# Nanobody binding to a BPM/SPOP BACK domain-containing protein

Target, a BPM/SPOP BACK domain-containing protein from the PACMAD clade: MERMKVICESILSKKLDVESVAGVLALADQHHCSQLKDACIEFIISSNRLDDVVDSQGYSQLKRTCPTVIVEALERSAKSRKI

Starting nanobody, numbered sequentially along its chain: EVQLLESGGGLVQAGDSLRLSCAASGRTLGTLIVGWFRQAPGKEREFVAAILWRVGDTYYADSVKGRFTISRDNAKNTVYLQMNSLKPEDTAIYYCAALARVRYDGSDEYYSEVYWGQGTQVTVSS

Predicted structure:
């Protein structure tokens, strides 16, 4: 648990990219790394990257195995835009 | 700038169906996601359903899965929420929300923006 938190913080210091972000998001959700999860969600929805992420292999796996993360991303973006 | 208008709400009885519409107007470079959220009295706004516009993938909250269906009409720039087998716990104000791609004025750069409708009331009596 503490070791995974350190790993998540290390990933946060690096740039996310379209090919890996869905996989990183799945990892962050699995290990309850809320900061990393938030960063992945912001990366996906804050620009025009969504279509590219949707085409990635990581997204296909995320949709099949952990669709609740996608639901959470939609709900979080709605709350952040309201504030 | 996108403007969203929900319609189709009303008072119905448990077991009934309703279809909500969300019509979008205004100028965007492209809609990315459209979703429905709801807020019951004294509760936080919660996710109901969403559709990814380009690929057509749909997502549902567990509480509505199998009863509600989200769909789109690209030509009318409208999203629908078909709500079947309604329950009293579905009573809420239903909001449409859209994540759309927007270009900075005078730029080749884009950002995403979320737009909200004003909501439509759905009341399900037992």

All structures and binding outcomes here are computed, not measured.

## Contacts across the CDR loops

Our model estimates that L52S+R101A greatly diminishes binding. In the starting nanobody, Arg101 of CDR3 forms a salt bridge with target Asp51 and rests against target Asn48, while Leu52 of CDR2 grazes target Val54 and Tyr59. The variant cannot be placed reliably. Losing the charge pair is a plausible cause, but the mutations' effects cannot be separated.

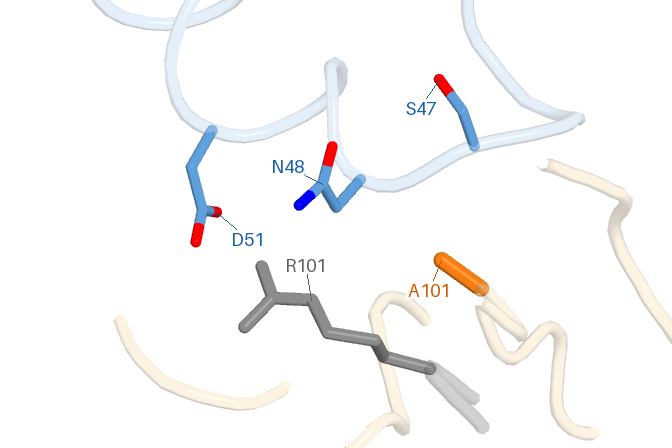
R101A laid onto the earlier pose, with the old side chain gray, the new one orange and target Ser47, Asn48 and Asp51 blue. Throughout, dashed lines are the polar contacts of just the one model drawn; some don't hold up in repeat predictions, and the text doesn't count them.

It would seem that Y59H leaves predicted affinity lower. The binder's Tyr59, in CDR2, hydrogen-bonds to the target's own Tyr59 and lies against target Lys63, Ile70 and Val71. Histidine gives no dependable pose, and its smaller, more polar ring probably covers this largely hydrophobic patch less well.

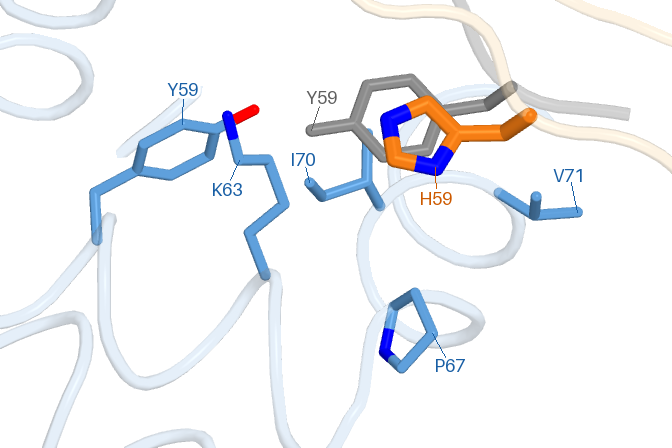
Y59H beside target Tyr59, Lys63, Pro67, Ile70 and Val71.

With L32I+S112A, binding drops sharply, per the model. Leu32 of CDR1 brushes target Leu50 and Asp51, and Ser112 of CDR3 hydrogen-bonds to the backbone of target Ile45. Alanine lacks the hydroxyl, and isoleucine branches closer to the backbone. Either could matter, and the variant's placement is too uncertain to say which.

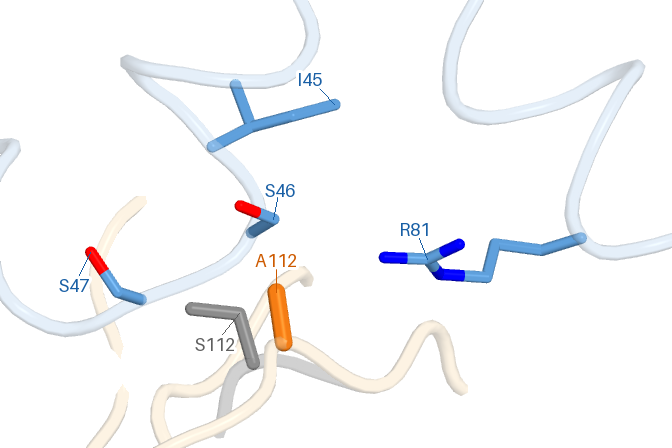
S112A laid onto the earlier pose, near target Ile45, Ser46, Ser47 and Arg81.

L99F makes predicted binding weaker. Leu99 of CDR3 only just reaches target Ile45, and the phenylalanine variant has no trustworthy pose. The rigid ring may fit poorly, though so slight a contact explains little.

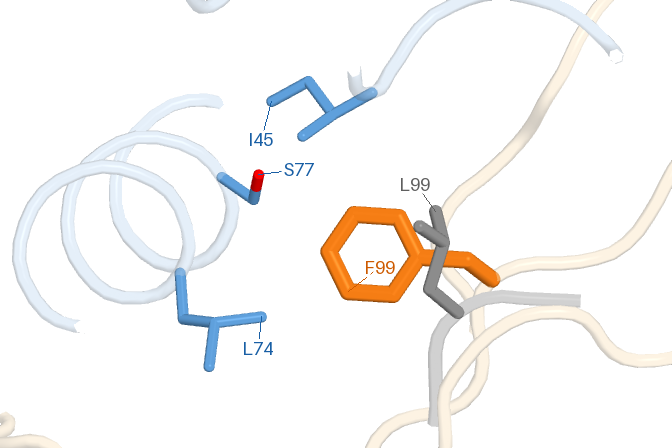
L99F near target Ile45, Leu74 and Ser77.

Compared with the running best, still the starting design, the binder carrying I33S shows a gain in predicted affinity. Ile33 of CDR1 sits against target Leu50 and Leu74, whereas serine hydrogen-bonds to target Asp51, and the pose shifts. Binder Ala50 now meets target Leu74, binder Leu52 meets target Tyr59, and binder Trp53 bonds to the backbone of target Asp51, which binder Arg54 releases. The gain may reflect this whole rearrangement. I33S is carried forward.

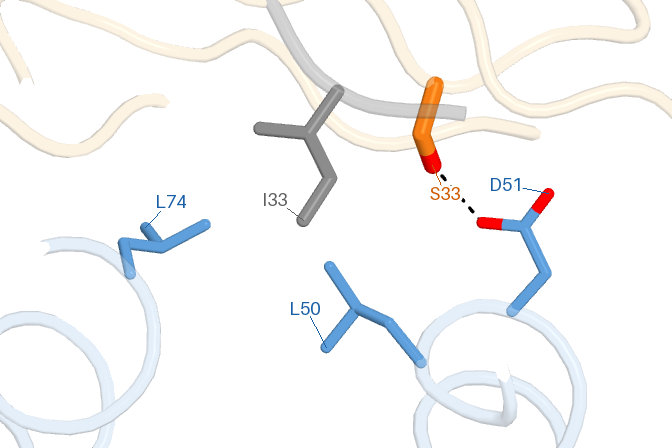
I33S with target Leu50, Asp51 and Leu74.

## The far end of CDR3

Our model estimates that S112V+V114W boosts binding. Beforehand, both binder residues touch target Asn48, with Ser112 hydrogen-bonding to its backbone. Now Val112 lies against target Ile45 and Asn48, while Trp114 covers target Ser77 and Ala78 and hydrogen-bonds to that serine. The pose shifts again: binder Arg54 regains target Asp51, binder Ser33 and Trp53 lose their bonds to it, and binder Ala50 leaves target Leu74. Added packing may explain the gain, though neither mutation can be credited alone. Both are kept.

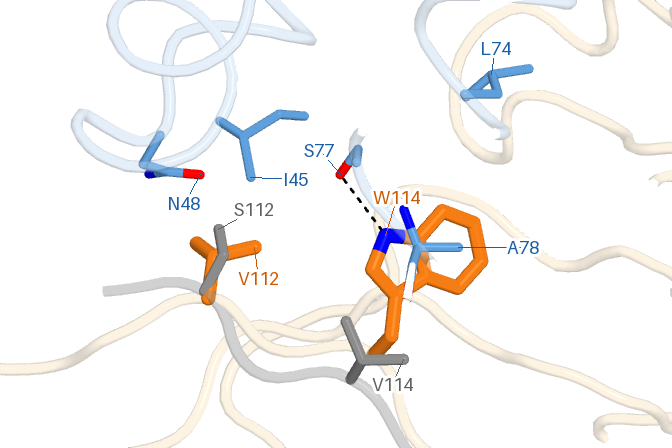
S112V+V114W, with the old binder laid onto the new pose, near target Ile45, Asn48, Ser77 and Ala78.

Y110L appears to leave predicted affinity much lower. Tyr110 of CDR3 both leans on target Asn48 and hydrogen-bonds to it. Leucine has neither the flat ring nor the hydroxyl that suit an amide partner, which may be why no reliable pose emerges.

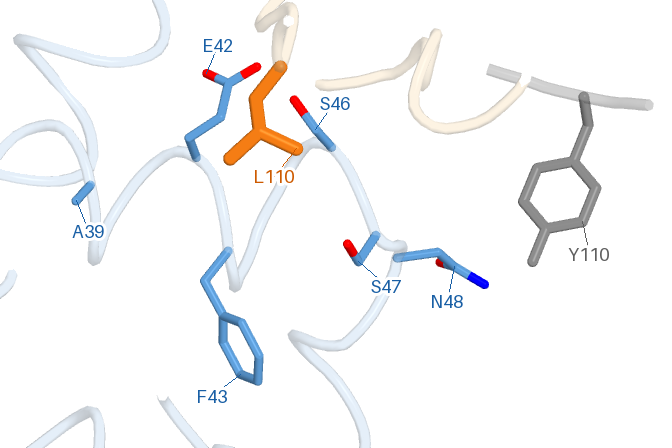
Y110L laid onto the earlier pose, near target Phe43, Ser46, Ser47 and Asn48.

## CDR1 and CDR2 along target Leu50 to Val54

With V55A, binding falls steeply, per the model. Val55 of CDR2 makes a hydrophobic contact with target Val54. Alanine is probably too short to maintain it, and the model cannot settle on a placement.

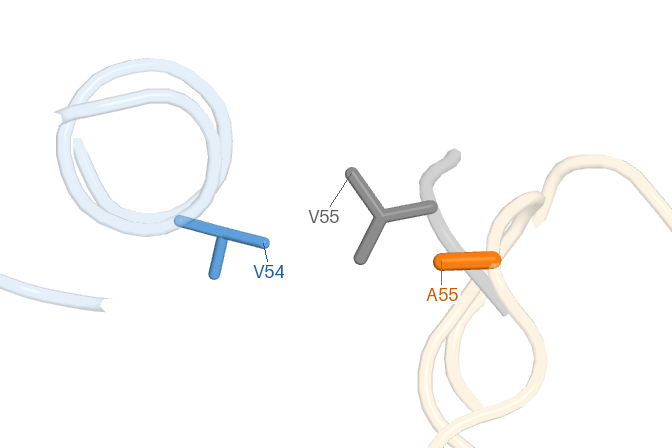
V55A opposite target Val54.

L32R makes predicted binding far weaker. Leu32 of CDR1 lightly touches target Asn48, Leu50 and Asp51. Arginine could in principle pair with the aspartate, but no convincing pose appears. A long, charged side chain may be hard to accommodate beside target Leu50.

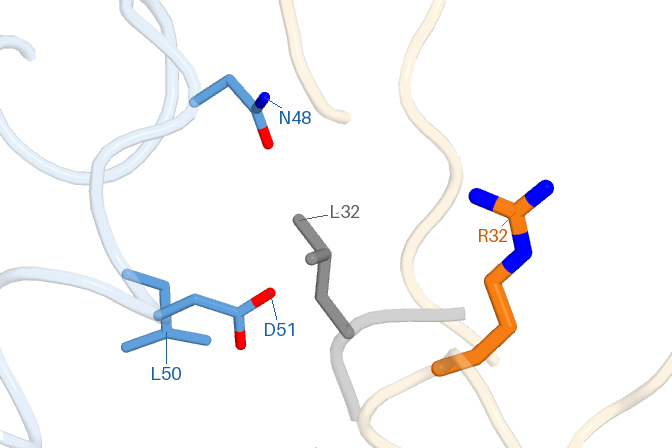
L32R laid onto the earlier pose, near target Asn48, Leu50 and Asp51.

Compared with the running best, the binder carrying S33I gains predicted affinity. Ser33 of CDR1 has by now lost its hydrogen bond and merely skims target Leu74. Isoleucine restores hydrophobic contact with target Leu50 and Leu74, and binder Tyr59 also reaches the latter. This reversion is kept. The preferred residue here seems to depend on the pose, which changed with the CDR3 mutations.

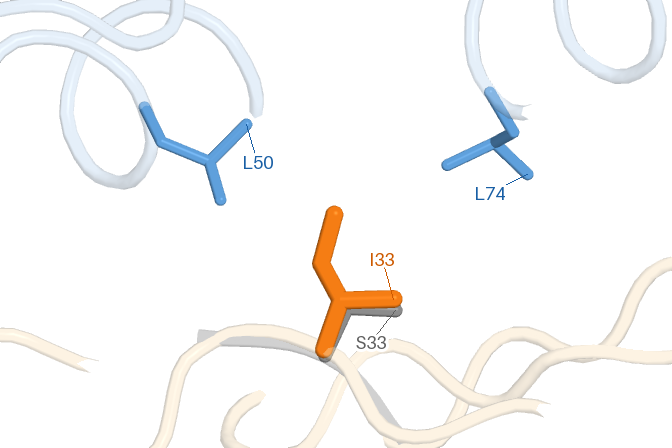
S33I with target Leu50 and Leu74.

## The CDR3 and CDR2 sides of the interface

Our model estimates that W114M greatly diminishes binding. Trp114 of CDR3 now spans target Ser77, Ala78 and Arg81 and hydrogen-bonds to the serine. Flexible methionine gives no dependable pose, suggesting that hydrophobicity alone cannot replace the broad ring and its hydrogen-bond donor.

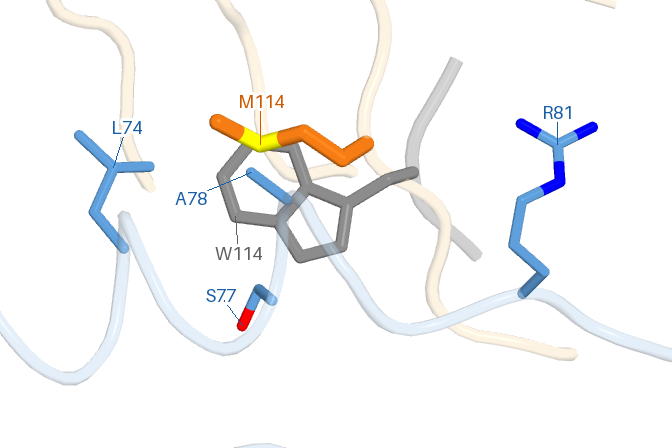
W114M near target Leu74, Ser77, Ala78 and Arg81.

It would seem that L99S+Y110L leaves predicted affinity far lower. In CDR3, Ser99 loses the contact that leucine makes with target Ile45, and Leu110 only grazes target Asn48, without tyrosine's hydrogen bond. Binder Arg101 and Val112 close in on that asparagine, but binder Phe47 loses its backbone bond to target Glu75, and binder Tyr59 leaves target Pro67. Y110L is already damaging alone, so the share due to L99S is unknown.

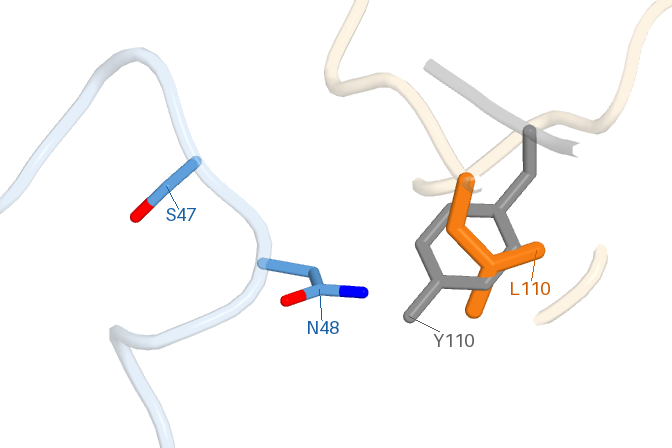
Y110L beside target Ser47 and Asn48.

With L52A+D57Y, binding drops heavily, per the model. In CDR2, Leu52 rests on target Tyr59, while Asp57 hydrogen-bonds to that tyrosine and forms a salt bridge with target Lys63. The variant cannot be placed with confidence. Reduced packing, lost charge or added bulk could each contribute.

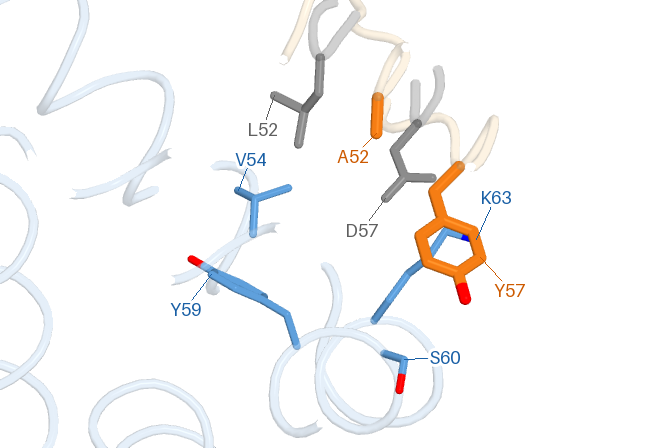
L52A+D57Y near target Val54, Tyr59, Ser60 and Lys63.

T31I+W114L makes predicted binding much weaker. Thr31 of CDR1 has no lasting contact with the target, whereas binder Trp114 covers target Ser77, Ala78 and Arg81. No reliable pose results. Losing the tryptophan is the likelier cause, although this pair alone cannot establish that.

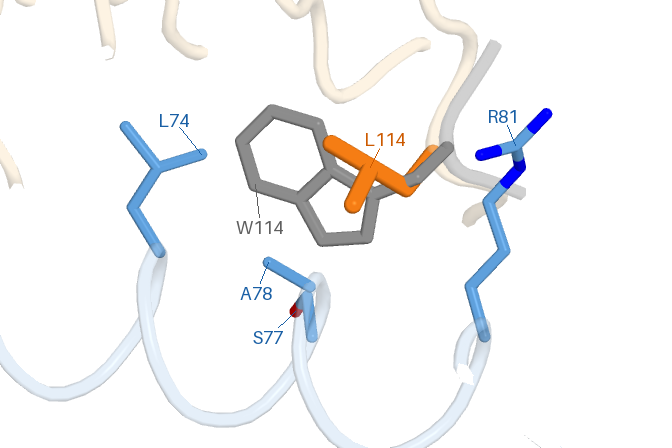
W114L near target Leu74, Ser77, Ala78 and Arg81.

Compared with the running best, the binder carrying E113D shows essentially no change in predicted affinity. Glu113 of CDR3 hardly reaches target Arg81, while the shorter aspartate forms a salt bridge with it. Meanwhile, binder Tyr110 loses its hydrogen bond and packing with target Asn48, so gain and loss may cancel. The mutation is not kept.

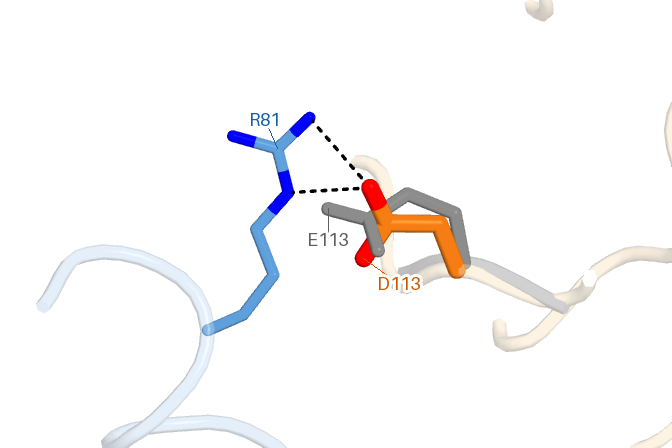
E113D beside target Arg81.

Our model estimates that W114L alone sharply diminishes binding. Leucine can neither donate tryptophan's hydrogen bond to target Ser77 nor offer as broad a face to target Ala78 and Arg81, and the pose is again uncertain. This mutation is therefore enough for a large predicted loss without T31I.

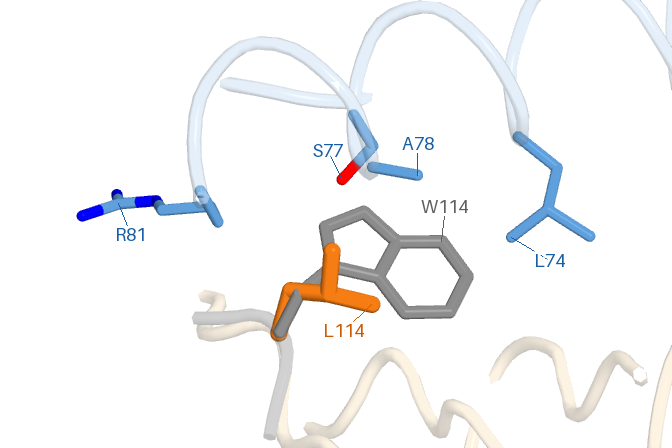
W114L with target Leu74, Ser77, Ala78 and Arg81.

## The whole interface

The best design overall is the starting nanobody with S112V+V114W, position 33 having returned to isoleucine. It is predicted to bind far better than the start, with moderate confidence in the modelled interface.

Final design: EVQLLESGGGLVQAGDSLRLSCAASGRTLGTLIVGWFRQAPGKEREFVAAILWRVGDTYYADSVKGRFTISRDNAKNTVYLQMNSLKPEDTAIYYCAALARVRYDGSDEYYVEWYWGQGTQVTVSS

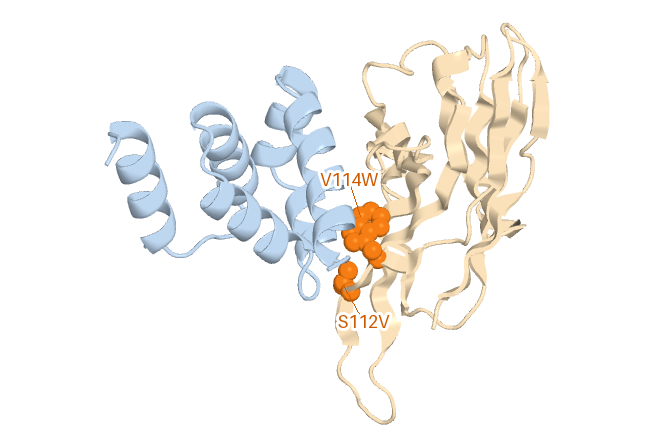
The final complex, with the target pale blue, the binder pale orange and the side chains changed by S112V+V114W as orange spheres.

The predictions favor hydrophobic and aromatic cover over the target's helices. Binder Ile33 meets target Leu50 and Leu74, binder Val55 meets target Val54, and binder Tyr59 lies across target Pro67, Ile70, Val71 and Leu74. Framework residues Phe37, Phe47 and Trp116 extend this cover between target Val71 and Ala78, although no variant tests them.

In CDR3, they favor aromatic side chains that also hydrogen-bond: Trp114 at target Ser77 and Tyr110 at target Asn48. Binder Val112 has no steady contact in the final model, so its own contribution is unresolved. Complementary charges accompany the packing, with binder Arg54 at target Asp51 and Asp55, binder Asp57 at target Lys63, and binder Glu44 at target Lys79, though none is tested alone.

In the binder, the predictions disfavor swapping Tyr110 or Trp114 for aliphatic residues, shrinking Val55 or Tyr59, and placing arginine at position 32 or phenylalanine at position 99. They also suggest judging each new contact against what is lost elsewhere, and revisiting earlier choices whenever the pose shifts.